User: A glutamate sits on a strand near several phenylalanines at this site on a transglutaminase-like superfamily protein from an unclassified Sphingomonas. The binder is a nanobody, numbered sequentially along its chain, as is the target.

Target: MRRATTALTMGPLRQALVIEAAASLLAARLRLRLQPFGRIMAGLGRFVPPTPVDAPLPVDLVRRRRIAQVRWAIEVAAPLMPFRAVCLQRSLAGRAMLARRGIDAILHFGGTVNAGAPDGEHAWLTADGIGVAGYPIDPATVEIGRIVPPGWP

Starting nanobody: DVQLVESGGGLVQAGGSLRVSCAASGRTLDIVAMGWFRQAPGKEREFVAAINVFFGVTYYADSVKGRFTISRDSAKNTVYLQMNSLKPEDTAVYYCAAKSGFFGLGELVAGRVDYWGQGTQVTVSS

Structure prediction before any mutation:
């Protein structure tokens, strides 16, 4: 409710970001319904085991602002969709938005390490070590793999 | 579409071990989770164990935890259930199950299944 009101009263730049996020969320939903999951994953990059990640490197303020704008736009747009935008859809949408801005992102996969827990799979997205989509993450979540962009070492 | 073929069922004495396997064929790129359910005579089908076929994350029913181990051969699209310390209560038809979609493991555990195998009988004599 508040996010919908904010989207309708903001300036043209922020409205454009929310519209882009909504279109990206819809595109992600359609891909997941129309394509085999394995093909979608293969097209995103290289699947690798998780590595320890140090503190984010210093980045210029423009790049950091663009990452924050994508995060904000996804957060505002997702509740407005006529479908429930789950963590994977939000992460795929954020990745597409960042790619259009020349910003590489890492798609993470994880689950809760609890032998009794039936639901625990989660996806989230980072860029430059900054959380973009799929947050908050359950503290019990353990990352089990990630997709890095094709050009990364 | 996807076909699941179980093998390895049979008769075993209480305290013994048995390994069942399930081979998936067809459009397996969609499959995210595979697992096992069982149905004893006169009872409802119940969840036993499941695995995410990409990342190897596993989940077990409490009744089999510590005795059963689910594993996967990624090269063969095959999932195994190693059943140790078998009890007469484990006697059932064991069904291979598979689920598509990113959250397939959690959905499979919740009983939402896209593909079933034919089942294989496991009998544990006392």
């Amino acid at each position: 409710m508040r996010r919908a009101t904010t989207a309708l009263t903001m300036g043209p730049l922020r409205q454009a970001l929310v519209i882009e996020a909504a279109a990206s969320l819809l595109a992600a939903r359609l891909r997941l319904r129309l394509q085999p999951f394995g093909r979608i994953m293969a097209g995103l990059g290289r699947f690798v085991p998780p590595t320890p990640v140090d503190a984010p490197l210093p980045v210029d303020l423009v790049r950091r602002r663009r990452i924050a704008q994508v995060r904000w736009a996804i957060e505002v747009a997702a509740p407005l969709m006529p479908f429930r935008a789950v963590c994977l859809q939000r992460s795929l949408a954020g990745r597409a938005m960042l790619a259009r801005r020349g910003i590489d992102a890492i798609l993470h996969f994880g689950g809760t390490v609890n032998a009794g827990a039936p639901d625990g799979e989660h996806a989230w997205l980072t860029a430059d070590g900054i959380g973009v989509a799929g947050y908050p993450i359950d503290p019990a979540t353990v990352e089990i793999g990630r997709i890095v962009p094709p050009g990364w070492p | 579409d996807v076909q699941l073929v179980e093998s390895g069922g049979g008769l075993v004495q209480a305290g013994g071990s048995l390994r069942v396997s399930c081979a998936a064929s067809g459009r397996t790129l969609d499959i995210v989770a595979m697992g096992w359910f069982r149905q004893a005579p006169g009872k409802e089908r119940e969840f036993v164990a499941a695995i995410n076929v990409f990342f190897g994350v596993t989940y077990y029913a409490d009744s089999v935890k510590g005795r059963f181990t689910i594993s996967r051969d990624s090269a063969k699209n095959t999932v195994y259930l190693q059943m140790n310390s078998l009890k007469p209560e484990d006697t059932a038809v064991y069904y291979c199950a598979a689920k598509s979609g990113f959250f397939g493991l959690g959905e499979l555990v919740a009983g939402r299944v896209d593909y079933w195998g034919q089942g294989t009988q496991v009998t544990v004599s006392s």

What does the binder change Y59A, in CDR2, do?

Model: It is predicted to be tolerated, leaving binding about the same. All structures and outcomes here come from a prediction model, and none is measured. Neither the starting design, our first baseline, nor this mutant docks convincingly, so removing the ring reveals little. The baseline stays.

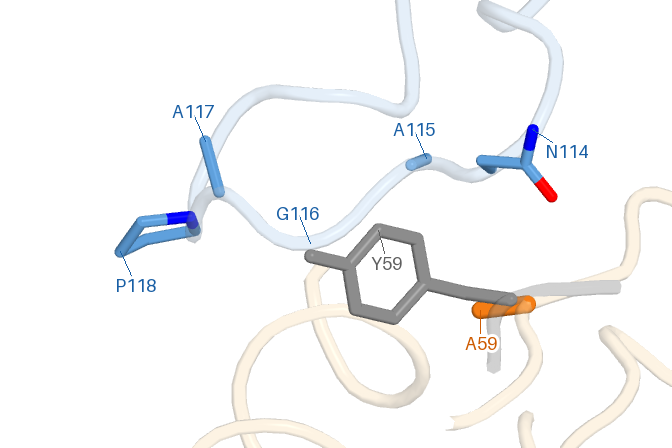
Y59A near target N114 to P118, with the old side chain gray, the new one orange and target residues blue. Throughout, dashed lines are the polar contacts of just the one model drawn; the description keeps to bonds found in a majority of the models.

User: What about D30F/Y59F/L105H, one change in each CDR?

Model: This mutant scores below the baseline. It trades a charge for a ring, drops a hydroxyl and makes a leucine polar, but there is no reliable complex to explain the result.

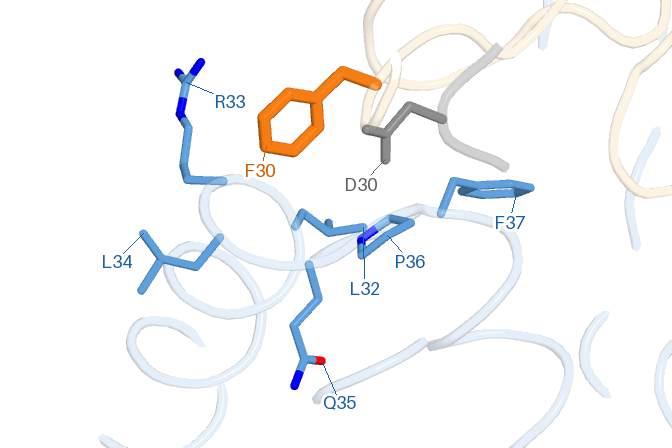
D30F beside target L32 to F37.

User: And L29V/F102Q/G106V, in CDR1 and CDR3?

Model: It is predicted to bind more weakly. Two hydrophobic side chains shrink or turn polar and a flexible glycine is lost, but the docking remains too uncertain to single out a cause.

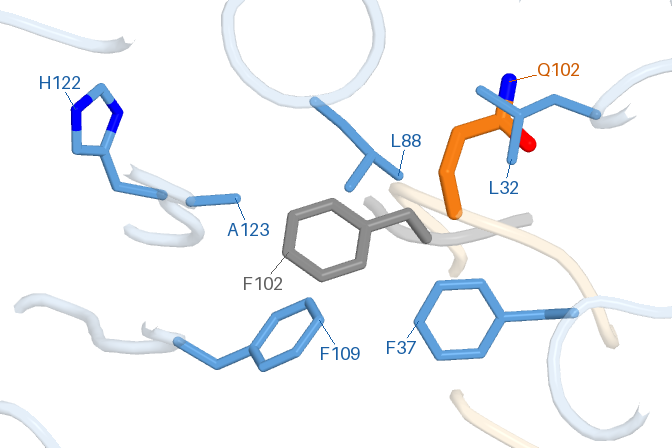
F102Q with target F37, L88 and F109.

User: How does R27V/F54K/Y59L fare?

Model: These changes are expected to reduce affinity. CDR1 loses a charge and CDR2 loses two aromatic rings, again with no dependable contacts to interpret.

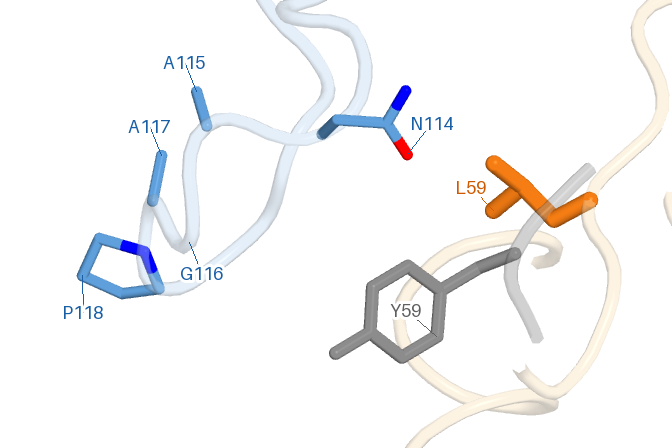
Y59L near target N114 to P118.

User: What does F55D do in CDR2?

Model: It is predicted to diminish binding. A carboxylate is costly to bury where a ring might fit, though without a settled pose that is only a guess. The starting design remains the baseline.

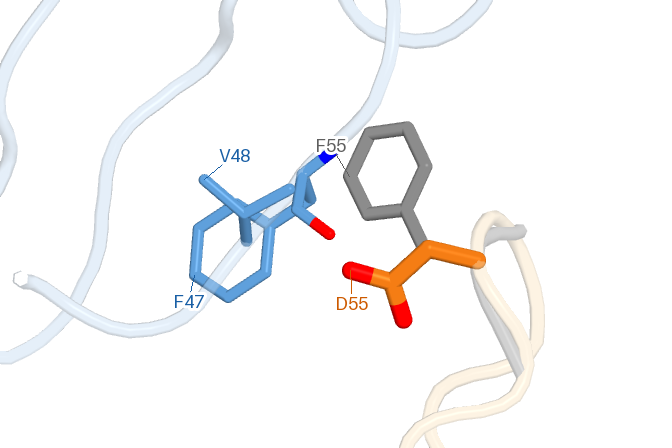
F55D near target F47 and V48, with the old binder overlaid on the new pose.

User: What about A110P in CDR3?

Model: This mutant is predicted to bind far more tightly and becomes the baseline. The nanobody now adopts a credible pose, yet its P110 makes no lasting contact with the target. Proline restricts the backbone, so it may help by holding CDR3 in a suitable shape.

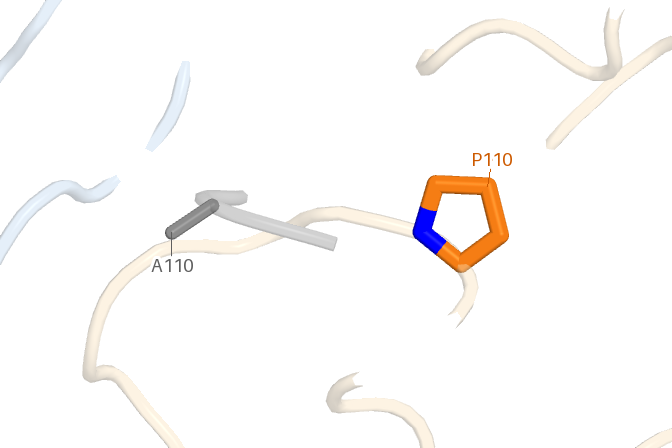
A110P, with the old binder overlaid on the new pose and no target residue close enough to draw.

User: And G101N, in the same loop?

Model: It scores below the new baseline. The binder's glycine grazes target F37, while the asparagine only brushes target E121. Such faint contacts explain little, though the loop may prefer glycine's flexibility. The change is dropped.

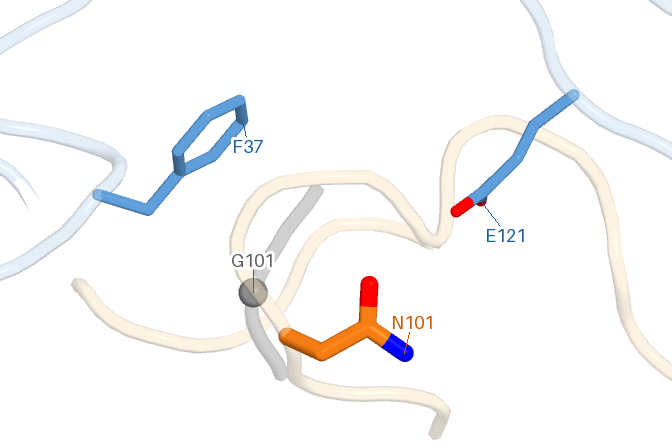
G101N with target F37 and E121.

User: What does L108I do?

Model: It is predicted to be very damaging. Binder L108 rests against target P118 and forms a backbone-to-backbone hydrogen bond with it. Isoleucine keeps the packing but loses the bond. Its branch close to the backbone may disturb the alignment this pose needs.

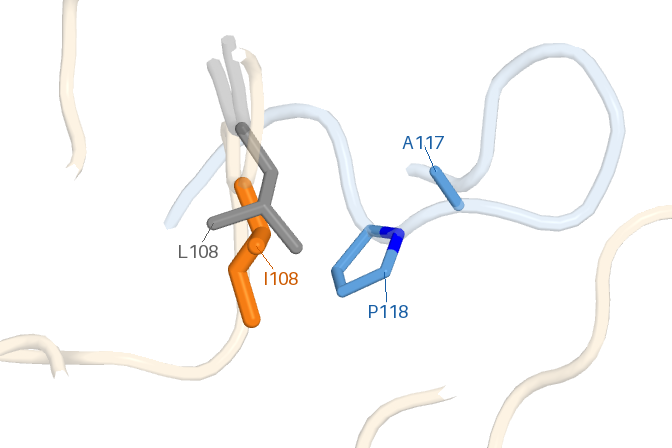
L108I with target A117 and P118.

User: How about F55N/F102M/L108V?

Model: Predicted binding is much weaker, and the pose becomes unreliable. In the baseline, binder F55 lies against target F47, F109, I144, G145 and R146. Binder F102 nestles among target F37, C87, L88, F109 and E121 to A123. Losing both rings probably strips away much hydrophobic packing, and valine branches at 108 as isoleucine does, but the effects cannot be separated.

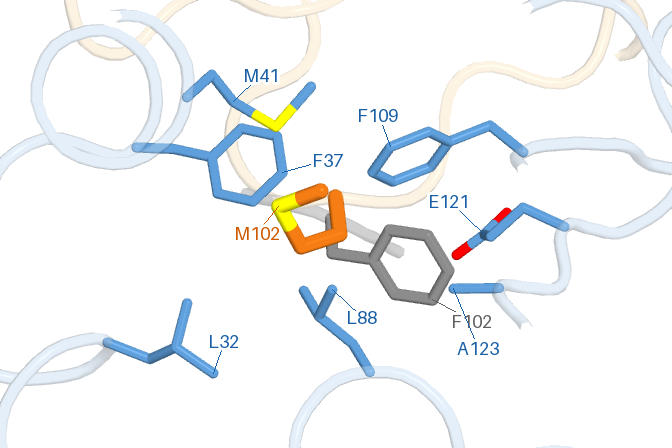
F102M among target F37, L88 and F109, with the mutant overlaid on the baseline pose.

User: And D30N/F55M/G106E?

Model: This combination is expected to reduce affinity sharply, leaving no trustworthy pose. Besides the F55 ring, it alters binder D30, which touches target P36, and G106, whose backbone hydrogen-bonds to target E121. A new glutamate there might repel E121, although any of the changes could be responsible.

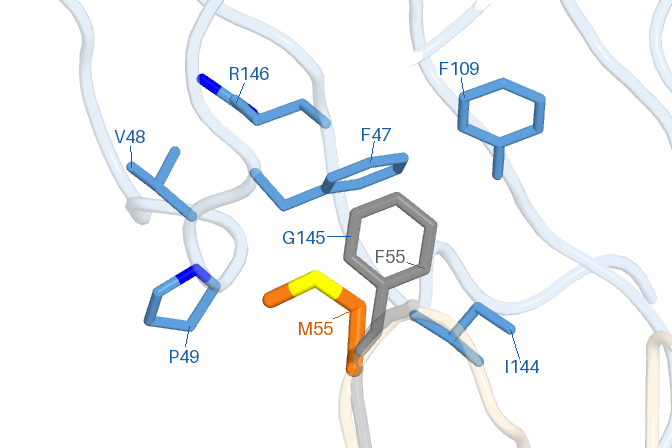
F55M from the triple mutant, with target F47, F109 and I144 to R146.

User: What happens with D30I/F54N/L108I?

Model: It scores far below the baseline and also fails to dock convincingly. Binder F54 normally covers target F37, G38, M41 and F47, a greasy patch that should suit asparagine poorly. However, L108I is already predicted to be very damaging alone, so the cost of the other changes is unknown.

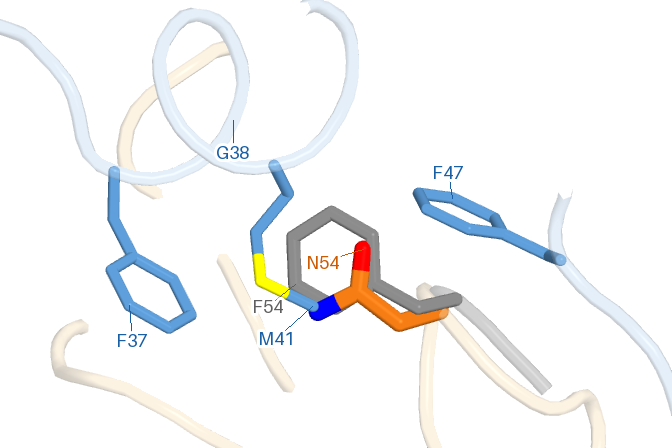
F54N with target F37, G38, M41 and F47, the mutant overlaid on the baseline pose.

User: What about F55M by itself?

Model: It is predicted to diminish binding greatly. Methionine still reaches target F47, F109, I144 and G145, but loses R146, and neighboring binder F54 loses target M41. Hydrophobicity alone seems insufficient, and a broad, rigid ring may both fill this spot and brace its neighbor. The baseline still carries only A110P.

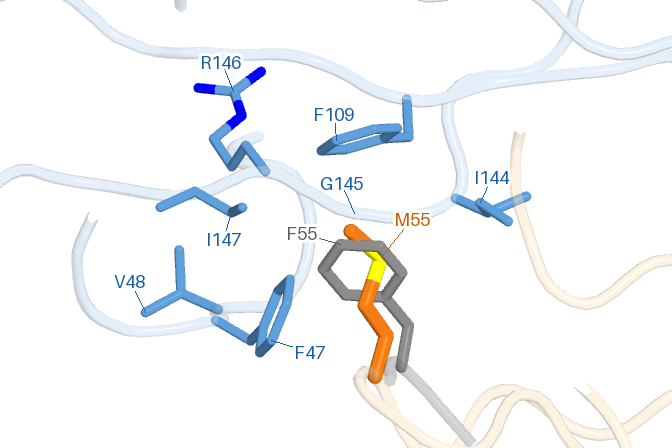
The single change F55M with target F47, F109 and I144 to R146.

User: How does K99R/L105D/L108P, all in CDR3, turn out?

Model: It is predicted to boost binding, and all three changes enter the baseline. Binder K99 has no stable target contact, whereas R99 packs against target E121 and forms a salt bridge with it. Binder 105 gives up its backbone hydrogen bond to E121, and 108 loses both its bond and its packing with P118.

The pose also shifts. Binder A50 now meets target P118, E107 meets R84 and P110 meets D119, while binder D30 leaves target P36 and F102 leaves L88. The salt bridge is a plausible contributor, but no change is isolated. The backbone bond at 108 appears dispensable in this new arrangement.

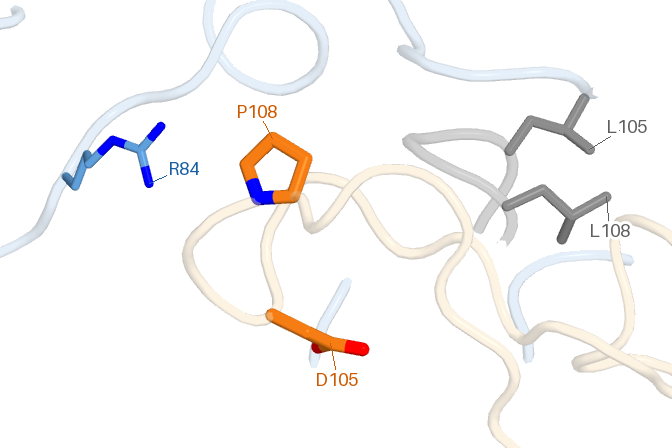
L105D and L108P near target R84, with the old binder overlaid on the new pose.

User: And V32Y in CDR1?

Model: This change is expected to enhance affinity and is carried forward. Valine touches only target F37, while tyrosine spans F37, F109 and E121, probably filling space the smaller side chain leaves open. Target E121 also gains packing from binder P108 and a salt bridge with binder R112.

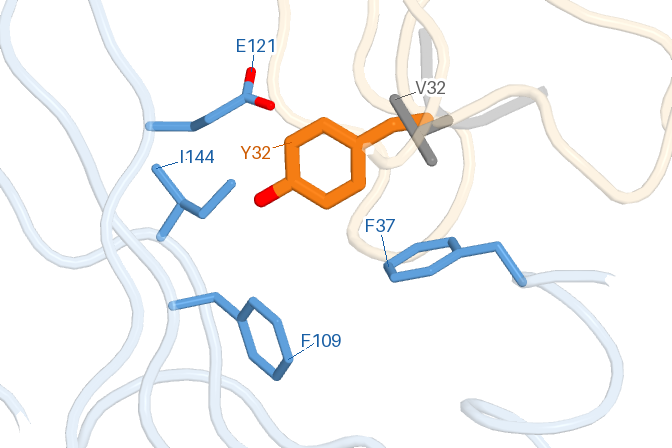
V32Y with target F37, F109, E121 and I144.

User: What does Y32W do at that position?

Model: It scores about level with the baseline. Tryptophan keeps tyrosine's partners, adds target I144 and hydrogen-bonds to E121. Meanwhile, binder F103 exchanges target E121 for target L32. The extra contacts bring no clear predicted gain, and tyrosine stays.

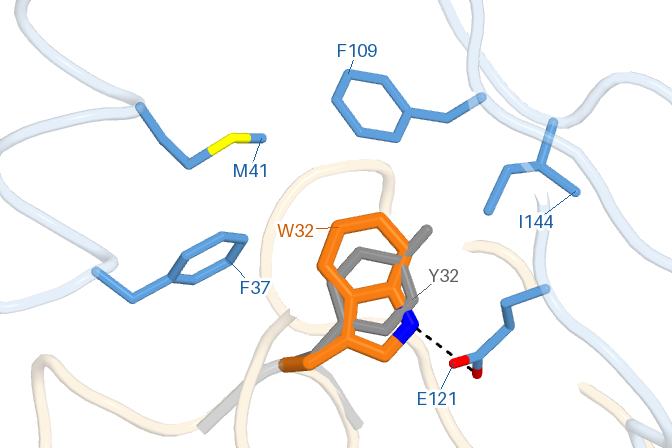
Y32W with target F37, M41, F109, E121 and I144.

User: And G106H in CDR3?

Model: It is predicted to be tolerated, with little effect either way. Glycine and histidine both just skim target V86, suggesting spare room in this pose. Binder F102 picks up target H122, while F103 loses target E121. The baseline is unchanged.

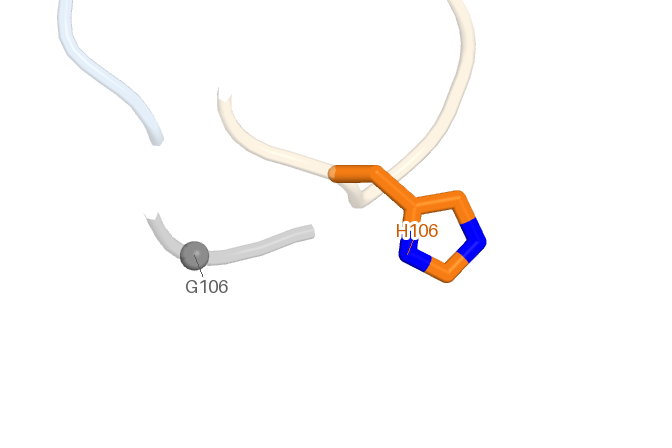
G106H, with the old binder overlaid on the new pose and no target residue close enough to draw.

User: Which design comes out best overall?

Model: The one carrying V32Y/K99R/L105D/L108P/A110P, which is predicted to bind far more tightly than the start and has a confidently modelled interface.

Final nanobody: DVQLVESGGGLVQAGGSLRVSCAASGRTLDIYAMGWFRQAPGKEREFVAAINVFFGVTYYADSVKGRFTISRDSAKNTVYLQMNSLKPEDTAVYYCAARSGFFGDGEPVPGRVDYWGQGTQVTVSS

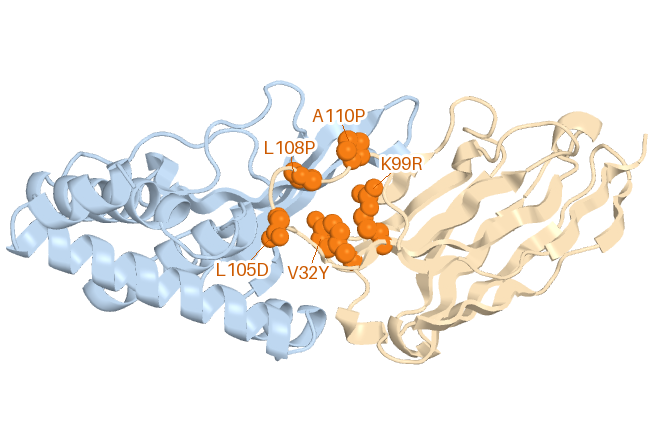
The final complex, with the target pale blue, the binder pale orange and side chains that differ from the start as orange spheres.

User: So what does this target want from a binder?

Model: The predictions favor aromatic rings over its hydrophobic surface. Binder Y32, F54, F55 and F103 together cover target F37, M41, F47, L88, F109 and I144. Tyrosine or tryptophan suits 32, and phenylalanine suits 55 better than methionine or aspartate.

They also favor complementary charges, with binder R99 and R112 pairing with target E121 and, in the final model, binder D105 with target R29. None of these pairs is tested alone. Proline at binder 110 seems to shape CDR3, and ends up against target D119 beside a backbone bond from binder G111. Binder L29 holds target P36 and G38, while binder F47, A50 and Y59 surround target P118.

The predictions argue against removing the ring at binder 55 and, in the earlier pose, against asparagine at 101 or isoleucine at 108. Replacing F54 or F102 also looks risky, though that evidence comes only from combined changes.